Designing an antibody against a regulator of competence-specific genes

A histidine on a loop of the target lay between the antibody's heavy and light chains, surrounded by side chains from both. The target was a regulator of competence-specific genes from Comamonadaceae, possibly a single domain of it, and the binder was an antibody Fv. Every structure and every effect on binding described here was computed, not measured in an experiment.

Target sequence: MTPPPASLPGLDPLARHMLARAGIHSLQELRALGSVEAYVRAQAANVHVGLPLLWSLEAVLTGQPWRQVEREHRARLLRALACTPRQACARTSKTIAARA

Starting antibody: VH: DVQLQESGPSLVKPSQTLSLTCSVTGDLIRFTNSSWIRKFPGNRLEYMGFVTLRGEAFYNPSLKSRISITRDTSKNQYYLDLNSVTTEDTATYYCANSIFEYWGQGTLVTVSA VL: DIVLTQSPATLSVTPGNSVSLSCRASQSDIRFLHWYQQKSHESPRLLIKYVSQRVSGIPSRFSGSGSGTDFTLSINSVETEDFGMYFCQQSETRTVTFGGGTKLEIK

A model of the two together, with the target as the first chain:
């Protein structure tokens, strides 16, 4: 198999594989979804996907190092994960973040 | 730091529903996949299914008419219900996190009359 | 379903010698291929994830390799604590499957 094109620069080949299994093949697609929704889709497609992928996705989209994302944006991203598109994210996320 | 612990009955009669709980400490199930696996006598492992961080469940097709995996994020617990059990469902049942790095200790469930 | 065939079923080895355990997949291009150790009365222990990535805390004598359909777990200089069952497992799709296992036993 030929390696996929580097259409997702900033992600290692395993992370690109995780996204490909979820139907995400380009930076344009990733940008349209955002890190949180892309992570949710990857988790639903691949049992072996954890939070380091989320940090890497946000890092690529914002241009920050992923360790900075984990350190500085963890609470915001986890709050966003707790929401669905049709729920009152602010109240639900606040409660979940407090428990975390 | 992460610990998973299975709990539930060790003996279930044929045709009943097997119900197990996985209690998780040291991590929040709201943010990862939550899985059930079982090991039959003779060392055969079978993946049963998982529930996603959004509460959607996906099952091994061989079980999909009988299995339900659910969760309660406020208790940090997730659950297995397996309906209409037979002696062939006798196994050690494990819960595991999304990357299978942490497993519970396992609970032997025997199905017998 | 992706079938994983492990061989041999039993492997006898004198401590200090090296061994290789085989896992063959029914489908090519598997990247989500993982290896577990399970000793009697214990839960499975993840050793190697994604073909070749050793999990933190796993001794360096364990290594994984492979591509296509053929994957190998290697144990250099087997120690007495290494005896037990070894399973490969794939998670390329939501239908996760395990191999039948290889029993590593003292010769």

Numbering runs sequentially along each chain. Antibody residues are labelled heavy or light, and unlabelled residues, such as that histidine, H48, belong to the target. Each variant was made from the best design so far, the reference, and compared with it.

The first variant combined heavy F50S in CDR-H2 with heavy I99Y in CDR-H3. The phenylalanine had rested against V47, the isoleucine against H48. Computed binding went down. The tyrosine reached H48, V49, G50 and P52 and added hydrogen bonds, but the serine made no lasting contact, and heavy T52 left A44. Uncovering hydrophobic V47 may have outweighed the additions, though the changes were not tested separately.

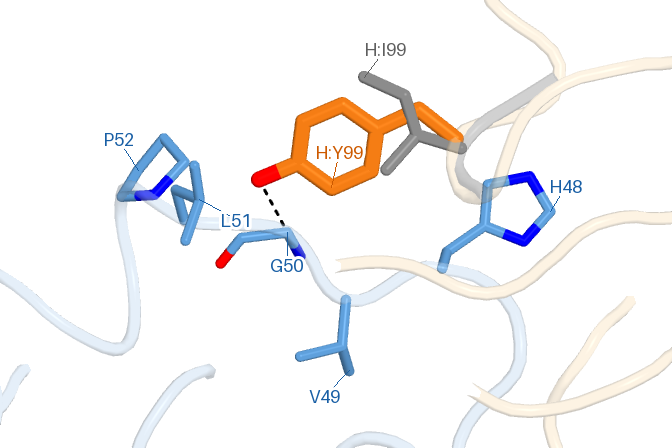
Heavy I99Y near H48, V49, G50 and P52, with the old side chain gray, the new one orange and target residues blue. These views use one predicted model apiece and draw its polar contacts as dashes; only those that persist from model to model count as bonds in the text.

Light R31V replaced a CDR-L1 arginine that lay against H17, on a target helix. The ranking barely moved. Valine also touched H17, suggesting that this contact needed no positive charge.

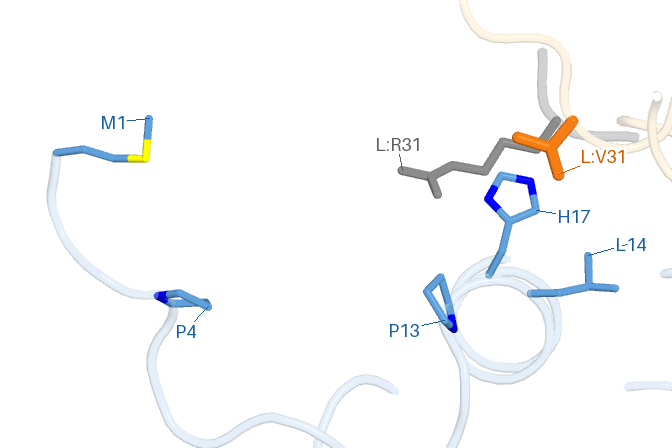
Light R31V near P13, L14 and H17.

Heavy R54V removed a CDR-H2 arginine that formed a salt bridge with E37 and touched V40 and T84. Predicted binding stayed about level. Valine met R86 and Q87 instead, perhaps making up for the lost contacts.

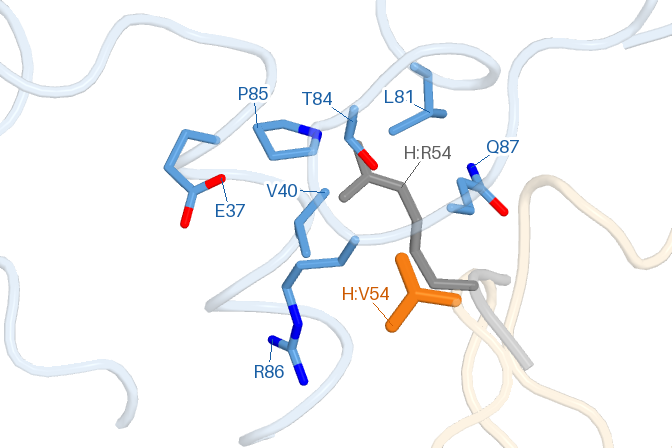
Heavy R54V with E37, V40, T84, R86 and Q87.

Light R31L put leucine in place of the arginine beside H17. There was no clear predicted gain or loss. Leucine touched both L14 and H17, but the added hydrophobic contact apparently counted for little.

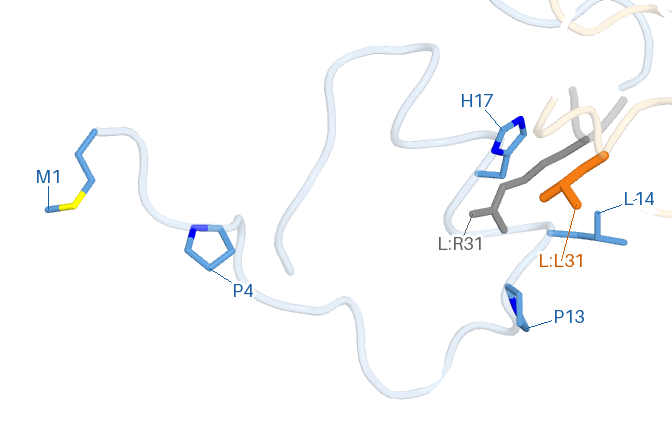
Light R31L beside P13, L14 and H17.

In CDR-L3, light S91P replaced a serine that touched H48 and hydrogen-bonded to it. This variant ranked alongside the reference. Proline, lacking a hydroxyl, kept only the packing. Light H34 and light Y50 also lost interactions with H48, while light F32 shifted from N46 to H48 and heavy N33 bonded to the V47 backbone. These rearrangements may have cancelled out.

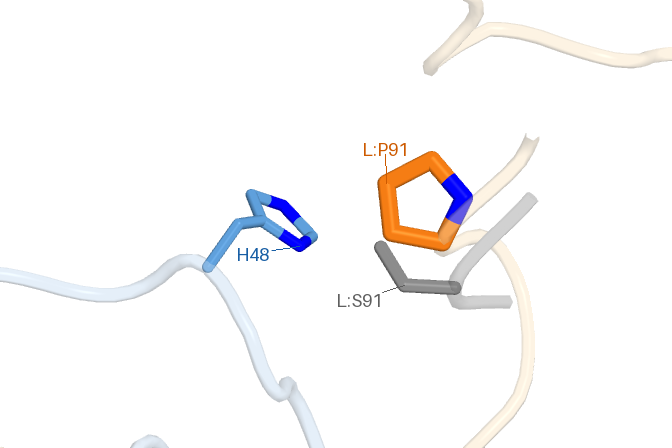
Light S91P next to H48.

Heavy F31S and heavy F58Y came together. The first phenylalanine, in CDR-H1, had nestled against L78, L81 and I96, with its backbone bonded to Y39; the second had touched A44. The result was a predicted loss. Serine kept the backbone bond, added one to Q43 and touched L51, but gave up the ring's hydrophobic partners. The tyrosine only grazed A44, and heavy N33 lost hydrogen bonds to Q43. Taking a large ring off a greasy patch was a plausible cause, although the second change may have contributed.

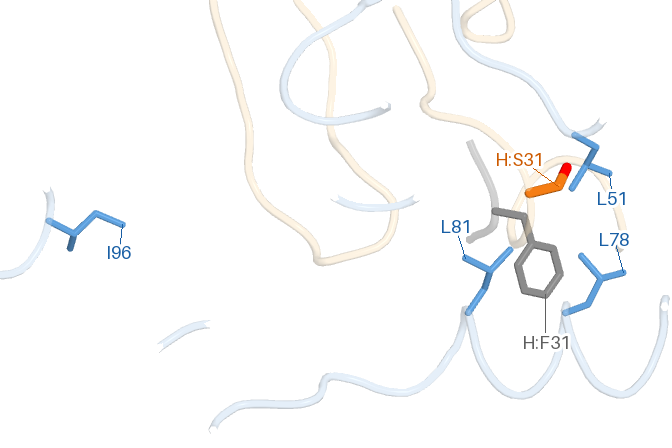
Heavy F31S with L51, L78, L81 and I96.

Heavy L53V, still made on the starting design, shortened a CDR-H2 leucine that contacted Y39, Q43 and L81. Computed binding went up, and this became the reference. Valine sat against V40 and Q43, and its backbone hydrogen-bonded to Q43. Heavy N33 traded a bond to Q43 for one to the V47 backbone, while heavy S98 lost its bond to V49. The smaller side chain may have let the loop settle more closely against the helix.

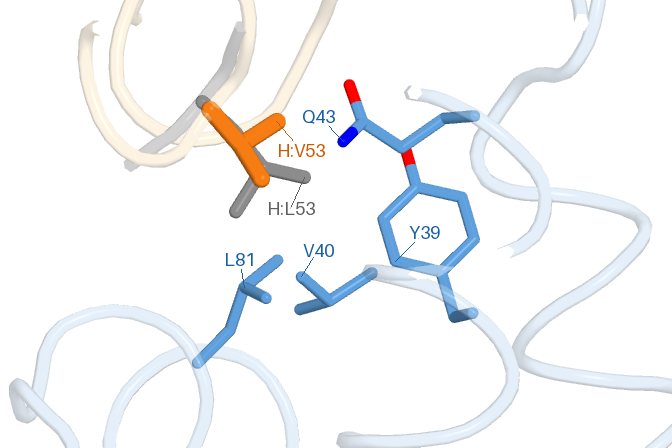
Heavy L53V among Y39, V40, Q43 and L81.

Heavy S34W put tryptophan at a CDR-H1 position with no stable target contact. It ranked higher and was carried forward. The tryptophan had no stable contact either, though light V96 picked up packing against V47, as seen in the starting design. Direct contacts did not explain the result; the bulky ring may have supported the binding loops from within the antibody.

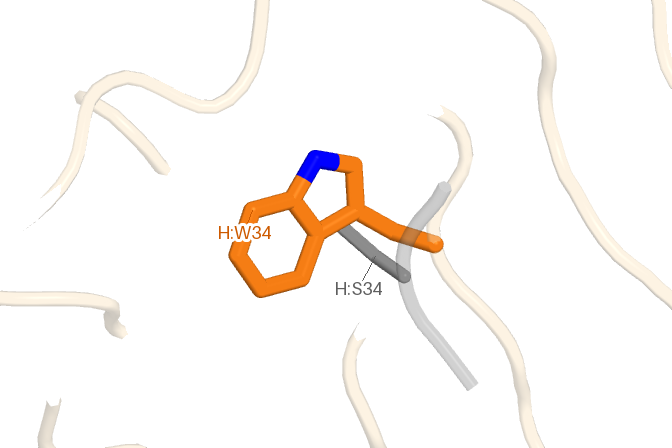
Heavy S34W, with no target residue close enough to draw.

Next came heavy F58L in CDR-H2 and light V96L in CDR-L3, whose original side chains touched A44 and V47, respectively. The pair ranked lower and was dropped. Light L96 still met V47, and the heavy S98 backbone gained a bond to H48, but heavy L58 scarcely reached A44. Both variants that replaced heavy F58 had weakened this contact and fared worse, hinting that it mattered, but each carried another change.

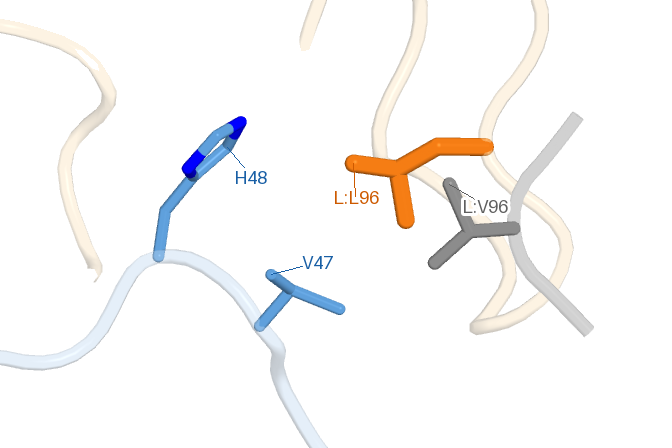
Light V96L beside V47 and H48.

Heavy E101D in CDR-H3 was paired with light T93G in CDR-L3. The glutamate had no persistent target contact, and the threonine only brushed R21. A predicted gain followed, and both changes joined the reference. The aspartate stayed clear of the target, whereas the glycine made a backbone-to-backbone hydrogen bond with V47. Light F32 reached H48, and light E92 exchanged its backbone bond to R21 for a salt bridge. Heavy V53 let go of V40, and light V96 of V47. Glycine allows backbone shapes that threonine resists, which may have improved the loop's fit, but the aspartate could also have helped indirectly.

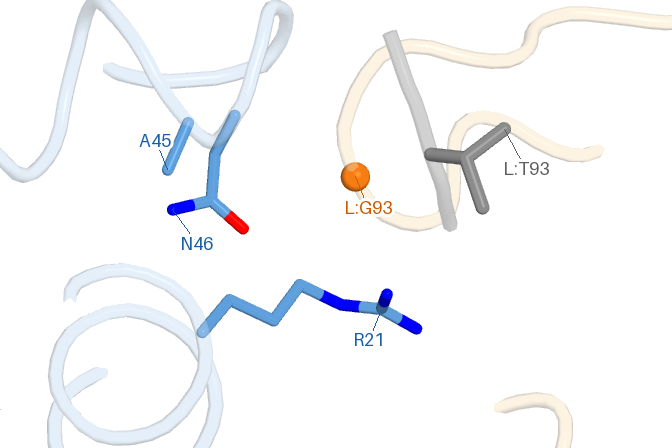
Light T93G with R21, A45 and N46.

Heavy R54H altered the arginine that now rested on V40 and T84 without its earlier salt bridge. Computed binding held steady. Histidine kept both contacts and added a hydrogen bond to T84. As with valine earlier, this position seemed tolerant of quite different chemistry.

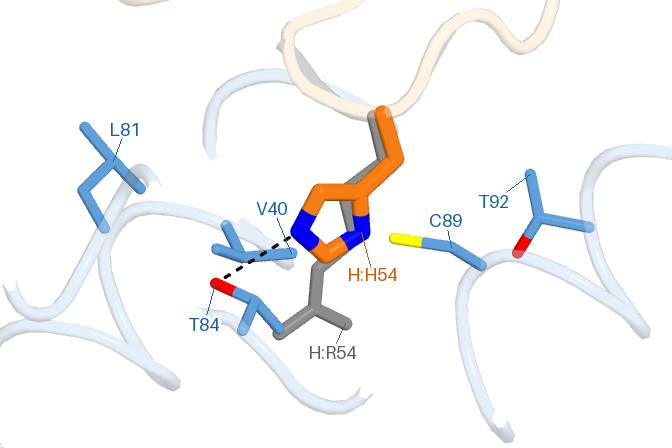
Heavy R54H near V40, L81 and T84, with the old binder overlaid on the new pose.

Light E92L removed the glutamate that hydrogen-bonded to H17 and paired with R21. The variant ranked about the same. Leucine leaned on H17, light R31 lost touch with that residue, and light R94 ended up near the similarly charged R21. The contacts did not readily explain why this cost so little, although exposed salt bridges often contribute only modestly.

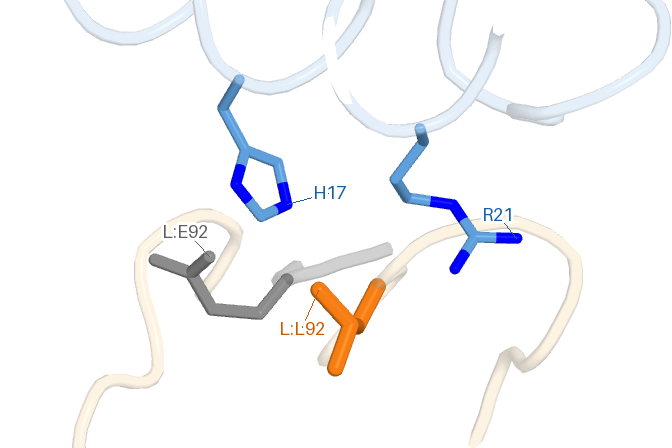
Light E92L beside H17 and R21.

Light R31N was combined with light Q53E in CDR-L2. The arginine by now touched L14 and H17, while the glutamine had no regular partner on the target. Predicted binding was essentially unchanged. Asparagine kept only L14, and glutamate found no partner, again suggesting that little depended on light R31.

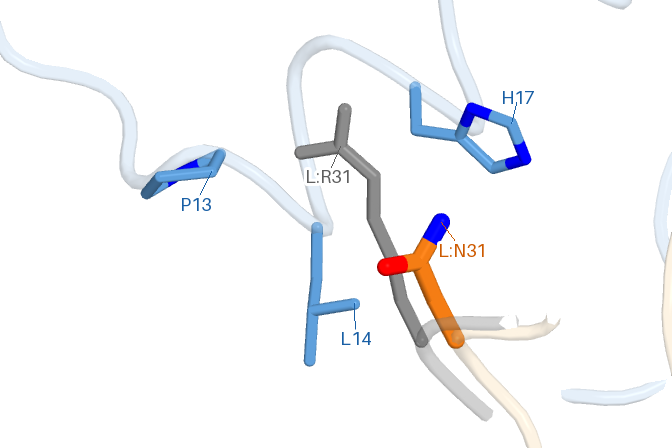
Light R31N near P13, L14 and H17.

Heavy F31Y and light Y50H exchanged two aromatic residues. The phenylalanine lay against L51, L78 and L81; the CDR-L2 tyrosine touched L14 and H48 and hydrogen-bonded to the latter. Together they left the ranking much as it was. Heavy Y31 preserved the leucine contacts and the backbone bond to Y39, consistent with either ring suiting that patch. Light H50 retained only L14.

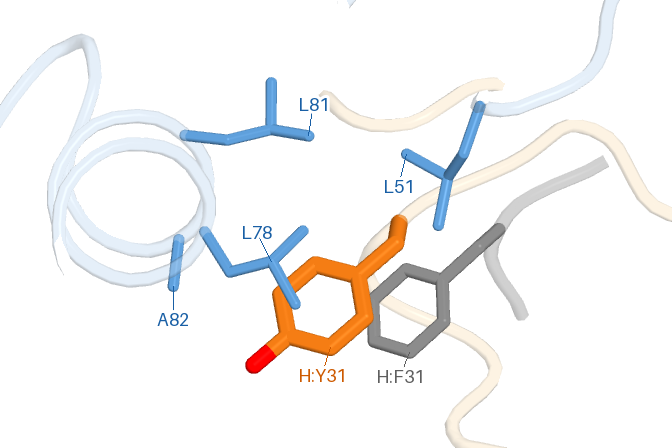
Heavy F31Y with L51, L78, L81 and A82.

Light Y50K replaced that same tyrosine, against L14 and H48, with a flexible, charged lysine. No clear predicted gain or loss emerged. Lysine touched only L14, while light F32 lost its packing with H17 and light S91 its packing with H48. The tyrosine's hold on H48 appeared dispensable, perhaps because other residues still enclosed it.

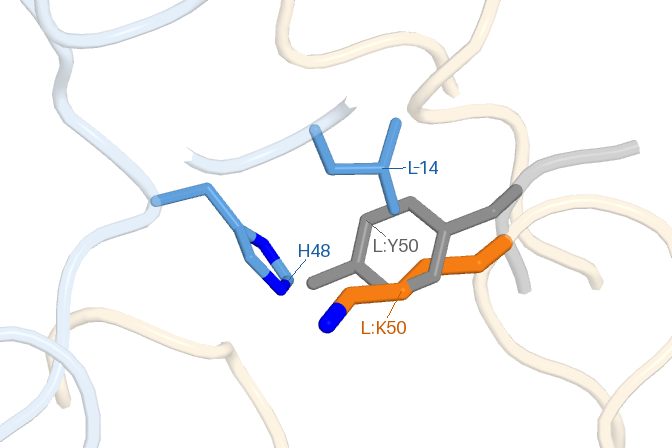
Light Y50K next to L14 and H48.

The best design overall carried heavy S34W, heavy L53V, heavy E101D and light T93G. It ranked far higher than the start, and its interface was predicted with confidence.

Final antibody: VH: DVQLQESGPSLVKPSQTLSLTCSVTGDLIRFTNWSWIRKFPGNRLEYMGFVTVRGEAFYNPSLKSRISITRDTSKNQYYLDLNSVTTEDTATYYCANSIFDYWGQGTLVTVSA VL: DIVLTQSPATLSVTPGNSVSLSCRASQSDIRFLHWYQQKSHESPRLLIKYVSQRVSGIPSRFSGSGSGTDFTLSINSVETEDFGMYFCQQSEGRTVTFGGGTKLEIK

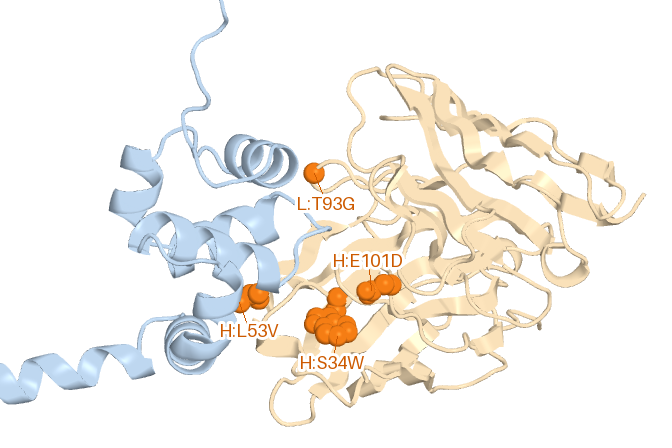
The final complex, with the target pale blue, the antibody pale orange and side chains that differ from the start as orange spheres.

The predictions favored a binder that wrapped the target's V47 and H48 loop in hydrophobic and aromatic side chains, here heavy F50, heavy I99, heavy F100, light F32 and light H34. Small residues, namely heavy N33, heavy S98 and light G93, hydrogen-bonded to that loop's backbone. A second anchor was an aromatic ring at heavy position 31, over L51, L78 and L81. The clearest preferences were for compact valine at heavy 53, beside Q43, and tryptophan at heavy 34, outside the contact surface. Glycine at light 93 and aspartate at heavy 101 were favored as a pair.

Heavy 54 and light 31, 50, 91 and 92 accepted the replacements tried without predicted benefit. The changes to avoid, on the evidence of paired variants only, were shrinking heavy F31 or heavy F50 to serine and replacing heavy F58. The predictions favored keeping the target's hydrophobic patches covered while refining how the antibody's loops fitted around them.